# Side-chain replacements in an antibody Fv against ribosomal protein bS6

A valine at the very end of the target sequence, flanked by aromatic rings from the antibody, is the landmark of this site. The target is bacterial small ribosomal subunit protein bS6, and the site lies mostly on its β-strands. All structures and outcomes described here are model predictions, unverified by experiment.

Target sequence: MNSYALTLVLKTDLDEKVRKELLESVTKKFEKIGKTDSAKASTVKEDLWGARDLAYPIKHQTKGWYAHYLFDADPQVAASLDKTLKIEEDILRYLLVRV

Starting Fv: VH: EVQLVESGGGLVQPGGSLRLSCAASGFTFSENFMNWVRQAPGKGLEWVGEIKDKFFDYTTHYAESVKGRFTISRDDSKNSLYLQMNSLKTEDTAVYYCARILRIPSLAPKDEPPVEPWGQGTTVTVSS VL: DIVMTQTPLSLSVTPGQPASISCKSSQSLVSLSDFIFLNWVLQKPGQSPQRLIYEGSIRDSGVPDRFSGSGSGTDFTLKISRVEAEDVGVYYCMQIVEGYTFGQGTKLEIK

Numbering is sequential along each chain and follows no antibody scheme. Binder residues are marked heavy-chain or light-chain. Each step modifies the working design, the best variant so far, and is compared with it.

## Step 1: Light-chain Ser33Val

Light-chain Ser33Val gives a large predicted loss. The CDR-L1 serine rests against target Tyr94 and hydrogen-bonds to its backbone, whereas the valine variant cannot be placed reliably. Valine is branched and has no hydroxyl, so both crowding and the missing bond may contribute.

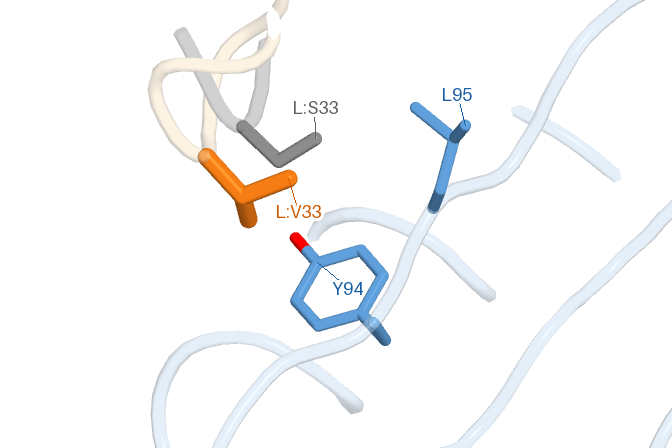
Light-chain Ser33Val is shown with the old side chain in gray, the new one in orange, and target Tyr94 and Leu95 in blue. Throughout, dashed lines are the polar contacts of just the one model drawn; the text follows the consensus of the predictions, so the two can differ.

## Step 2: Heavy-chain Lys52Arg

With heavy-chain Lys52Arg, predicted binding is sharply reduced. The CDR-H2 lysine only grazes target Val99, and the variant has no dependable pose. Arginine keeps the charge, so its broader tip may fit poorly, although so slight a contact does not explain the size of the loss.

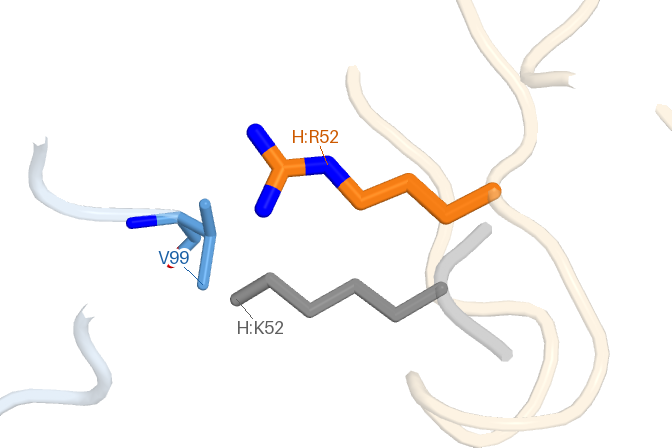
Heavy-chain Lys52Arg is shown beside target Val99.

## Step 3: Heavy-chain Asp111Ser + light-chain Leu32Phe + Ser33Pro

This combination comes out behind in the prediction, and its placement is uncertain. In the working design, heavy-chain Asp111 in CDR-H3 forms a salt bridge with target Arg52, while light-chain Leu32 in CDR-L1 leans on target Asp82. Serine cannot supply the aspartate's charge, and proline cannot donate the hydrogen bond to target Tyr94, but the loss cannot be assigned to any one replacement.

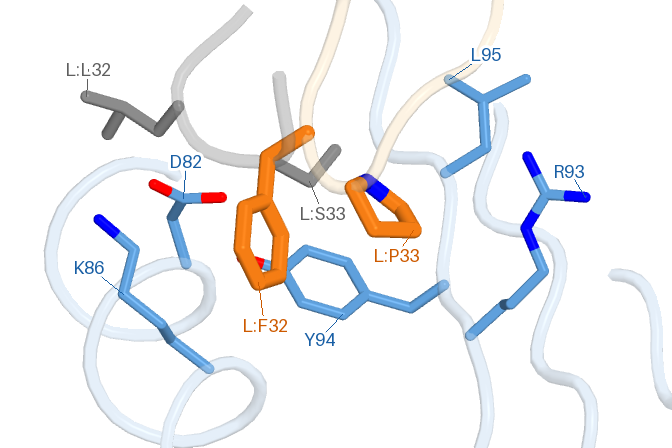
Light-chain Leu32Phe + Ser33Pro appears with target Asp82, Lys86, Arg93, Tyr94 and Leu95.

## Step 4: Heavy-chain Phe56Arg

Heavy-chain Phe56Arg is predicted to be very harmful. The CDR-H2 ring lies against target Ser3, Leu70 and Val99, and with arginine the model finds no convincing arrangement. This largely nonpolar patch probably offers little compensation for burying a charge.

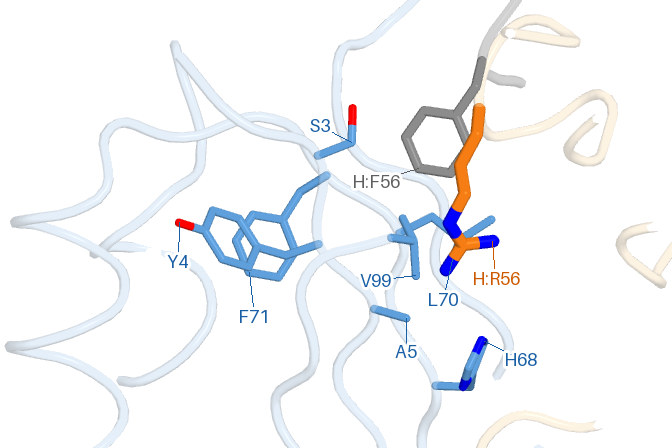
Heavy-chain Phe56Arg is laid onto the earlier design's pose, near target Ser3, Leu70, Phe71 and Val99.

## Step 5: Heavy-chain Phe33Trp

Heavy-chain Phe33Trp is expected to reduce affinity greatly. The CDR-H1 phenylalanine sits against target Val99, while the variant's contacts cannot be trusted. Tryptophan is also aromatic, which suggests that its larger ring lacks room.

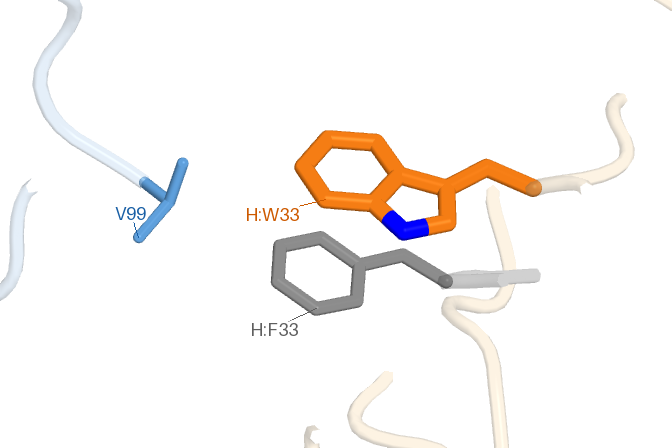
Heavy-chain Phe33Trp is drawn next to target Val99.

## Step 6: Heavy-chain Phe55Val

A large predicted loss follows heavy-chain Phe55Val. The CDR-H2 ring spans target Thr43, Val44, Lys45, Leu70 and Phe71, and without it no reliable complex emerges. Valine is hydrophobic but probably too short to bridge these stretches of the target.

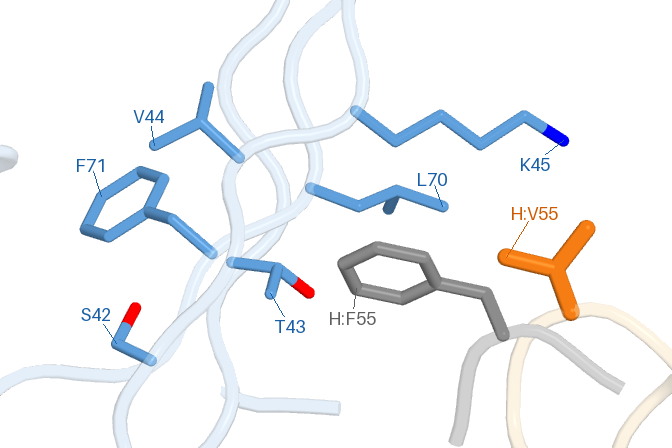
Heavy-chain Phe55Val is shown among target Thr43, Val44, Lys45, Leu70 and Phe71.

## Step 7: Heavy-chain Lys52Gln

Heavy-chain Lys52Gln comes out far behind in the prediction, so the starting Fv remains the working design. The variant has no well-defined pose, and the lysine's glancing contact with target Val99 again explains little. Since charged arginine and neutral glutamine both fare badly, the position may need a side chain that is both slender and positive.

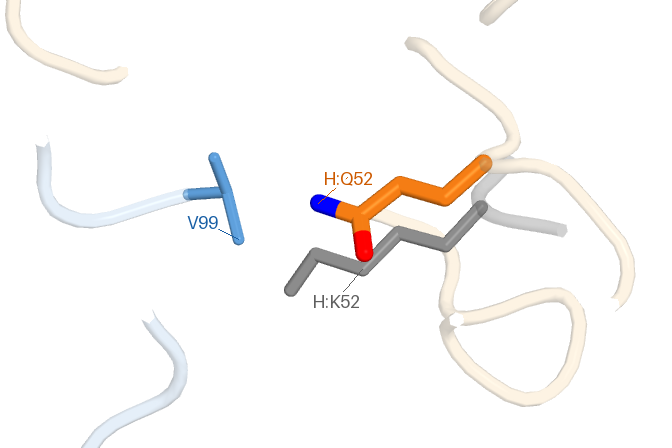
Heavy-chain Lys52Gln is laid onto the earlier design's pose beside target Val99.

## Step 8: Heavy-chain Leu107Trp

Heavy-chain Leu107Trp gives a predicted gain and enters the working design. The CDR-H3 leucine contacts target Thr7 and Leu95. Tryptophan keeps these and reaches target Val9, Tyr56, Ile58, Tyr66, Arg93 and Tyr94, while its backbone hydrogen-bonds to target Tyr66. The broad indole probably covers nonpolar and aromatic surface that leucine leaves open.

Nearby, heavy-chain Pro105 takes over from heavy-chain Ile104 against target Leu95, and light-chain Phe35 loses contact with target Arg93.

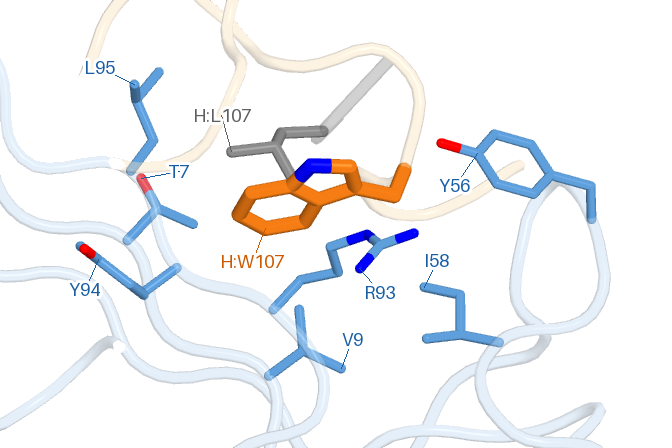
Heavy-chain Leu107Trp appears with target Thr7, Val9, Tyr56, Ile58, Arg93, Tyr94 and Leu95.

## Step 9: Light-chain Ser33Ala

Predicted binding is reduced by light-chain Ser33Ala. Alanine only brushes target Arg93 and Tyr94 and loses the bond to the latter's backbone. CDR-H3 contacts also shift, with heavy-chain Trp107 losing its bond to target Tyr66 and heavy-chain Pro109 leaving target Arg52. Because alanine adds no bulk, the serine hydroxyl itself appears to matter.

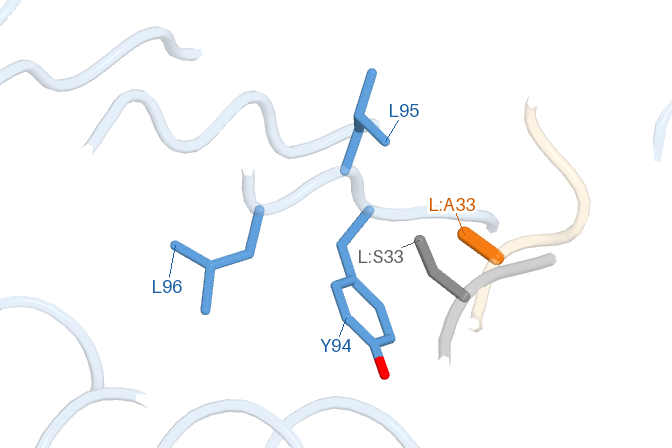
Light-chain Ser33Ala is shown with target Tyr94, Leu95 and Leu96.

## Step 10: Heavy-chain Phe56Tyr + light-chain Ser33Asn + Phe35Leu

Together these replacements are predicted to be harmful. Heavy-chain Tyr56 stays on target Leu70 and Val99, trades target Ser3 and Asp72 for Ala5, and hydrogen-bonds to target His68. Light-chain Asn33 bonds to the backbone of target Tyr94 and Leu96, and light-chain Leu35 keeps the CDR-L1 contact with target Leu95.

Heavy-chain Phe55 gains contacts around target Lys45, but heavy-chain Phe33 and Lys52 both release target Val99. That release may outweigh the new hydrogen bonds, though no single replacement can be blamed.

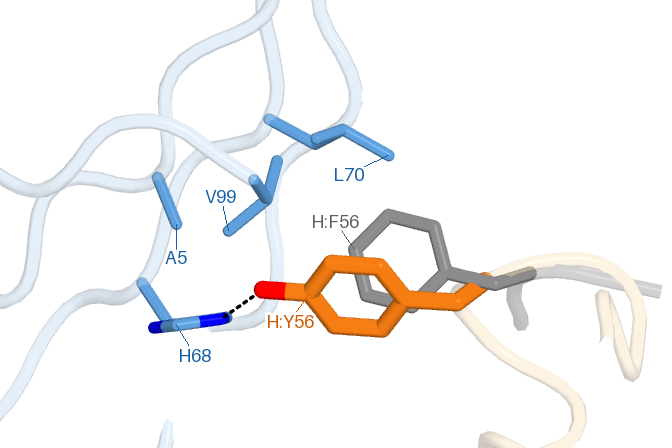
Heavy-chain Phe56Tyr is shown with target Ala5, His68, Leu70 and Val99, the old binder laid onto the new pose.

## Step 11: Light-chain Val97Leu

Light-chain Val97Leu is expected to enhance affinity and is carried forward. Both side chains at this CDR-L3 position merely skim target Arg98, and the new contact lies elsewhere, between heavy-chain Pro105 and target Thr7. The local contacts do not explain the gain.

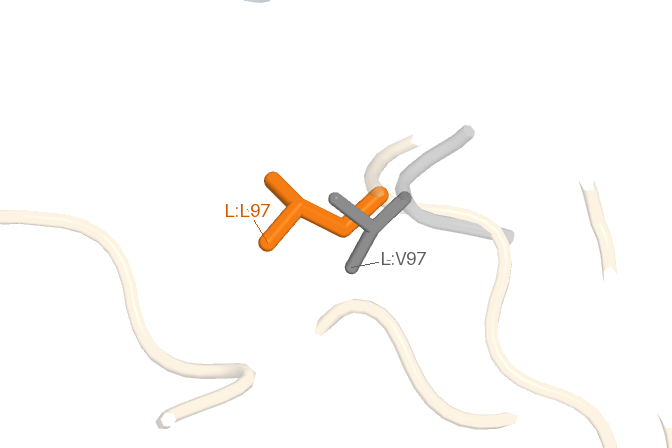
Light-chain Val97Leu is shown with no target residue close enough to draw.

## Step 12: Heavy-chain Ala108Leu

Heavy-chain Ala108Leu produces a predicted loss. The CDR-H3 alanine lightly touches target Thr7, Trp49 and Tyr66. Leucine settles against target Tyr66, but heavy-chain Pro105 and Pro109 lose target Thr7 and Trp49, respectively. In this version of the loop, the added bulk may displace its neighbours.

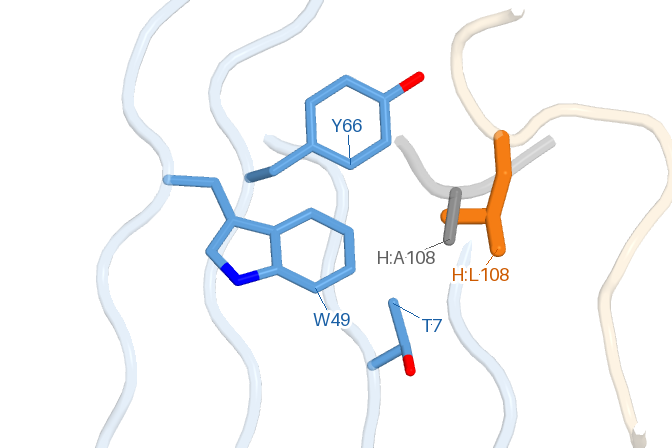
Heavy-chain Ala108Leu appears beside target Thr7, Trp49 and Tyr66.

## Step 13: Light-chain Ile96Leu

Predicted binding is essentially unchanged by light-chain Ile96Leu, which is not adopted. Neither side chain at this CDR-L3 position makes lasting contact with the target, and their similar size and hydrophobicity probably make the exchange neutral.

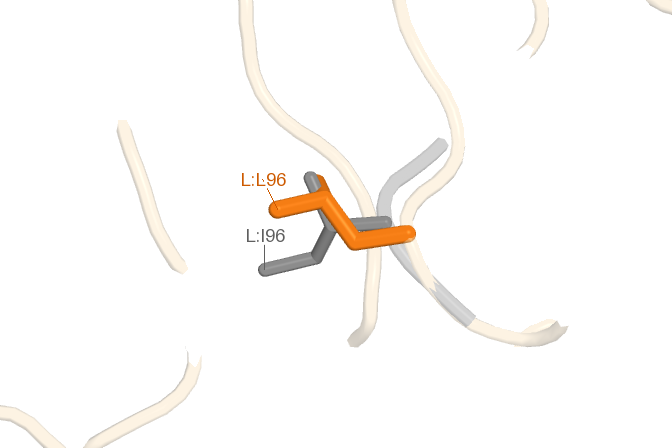
Light-chain Ile96Leu is drawn without target residues, as none lies close enough.

## Step 14: Heavy-chain Glu31Val + Ala108Leu + Pro113Thr

This set comes out ahead in the prediction and joins the working design. Heavy-chain Val31 in CDR-H1 only grazes target Lys45, as the glutamate does. Heavy-chain Leu108 brushes target Ala55 and Tyr66, and heavy-chain position 113 in CDR-H3 has no steady target contact before or after.

The clearer changes are indirect. Heavy-chain Asp53 gains a salt bridge with target Lys45, heavy-chain Ser106 hydrogen-bonds to target Tyr56, and heavy-chain Trp107 gains packing against target Tyr66, while heavy-chain Pro105 leaves target Thr7. Since Ala108Leu alone is a predicted loss, its partners may accommodate or outweigh it, but their separate roles are unresolved.

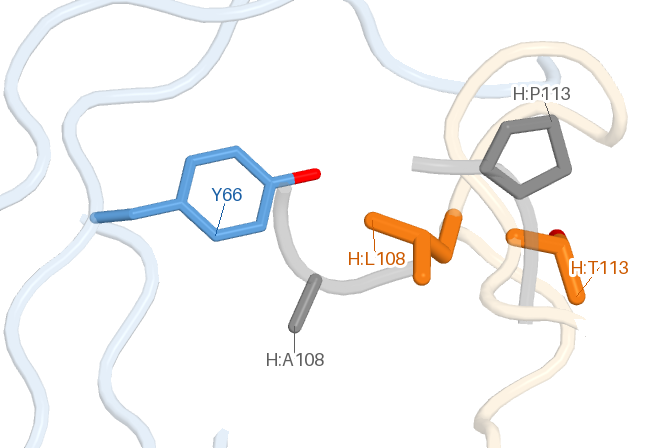
Heavy-chain Ala108Leu + Pro113Thr is shown with target Tyr66, the old binder laid onto the new pose.

## Step 15: Heavy-chain Trp107Phe + light-chain Ser33Tyr + Phe35Val

These replacements bring a large predicted loss. Heavy-chain Phe107 keeps target Arg93, Tyr94 and Leu95 and adds Thr7, but gives up target Val9 and Tyr66. Light-chain Tyr33 exchanges the bond to target Tyr94 for bonds to target Asp82 and the Leu96 backbone, and light-chain Val35 scarcely reaches target Leu95.

The salt bridge to target Lys45 also disappears, although bonds form to the backbone of target Arg98 and Val99. Reduced nonpolar coverage is a plausible cause, but the replacements are not tested separately.

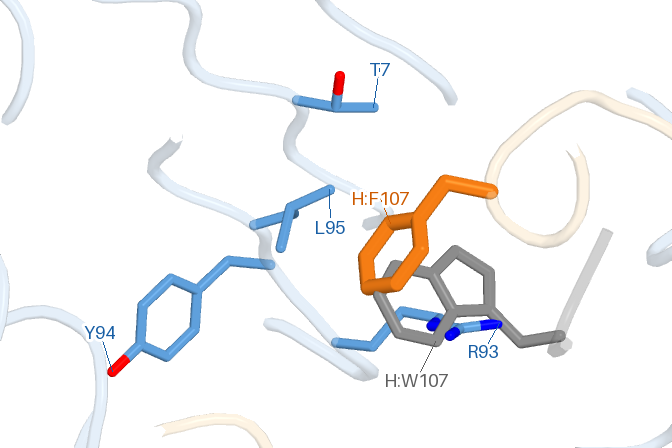
Heavy-chain Trp107Phe is shown with target Thr7, Arg93, Tyr94 and Leu95, the old binder laid onto the new pose.

## Heavy-chain Glu31Val + Leu107Trp + Ala108Leu + Pro113Thr + light-chain Val97Leu

The design from step 14 is the best overall, with predicted binding greatly improved over the start.

Final Fv: VH: EVQLVESGGGLVQPGGSLRLSCAASGFTFSVNFMNWVRQAPGKGLEWVGEIKDKFFDYTTHYAESVKGRFTISRDDSKNSLYLQMNSLKTEDTAVYYCARILRIPSWLPKDETPVEPWGQGTTVTVSS VL: DIVMTQTPLSLSVTPGQPASISCKSSQSLVSLSDFIFLNWVLQKPGQSPQRLIYEGSIRDSGVPDRFSGSGSGTDFTLKISRVEAEDVGVYYCMQILEGYTFGQGTKLEIK

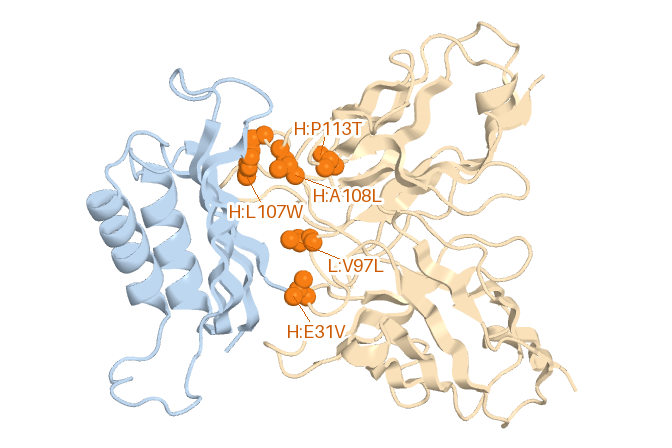
The whole complex is shown with the target in pale blue, the binder in pale orange, and side chains that differ from the start as orange spheres.

## What the target wants from a binder

The predictions favor aromatic side chains spread over the target's strands. Tryptophan suits heavy-chain position 107, against target Val9, Tyr66 and Arg93 to Leu95. Phenylalanine suits heavy-chain positions 55 and 56, around target Leu70 and Phe71, and heavy-chain position 33, beside target Val99. Light-chain Phe35 and Phe37 extend this cover to target Leu95 and Val97, though neither is tested alone.

Among polar residues, the predictions favor lysine at heavy-chain position 52 and a small hydrogen-bond donor, serine, at light-chain position 33, facing the backbone of target Tyr94. The final model also pairs heavy-chain Asp53 with target Lys45 and light-chain Glu98 with target Arg98. Positions with little direct contact can matter too, as the preference for light-chain Leu97 suggests.

The changes to avoid, according to the predictions, are shrinking heavy-chain Phe55, putting a positive charge at heavy-chain Phe56, enlarging heavy-chain Phe33, and replacing heavy-chain Lys52 or light-chain Ser33. Extra hydrogen bonds do not ensure a predicted gain when existing packing is lost.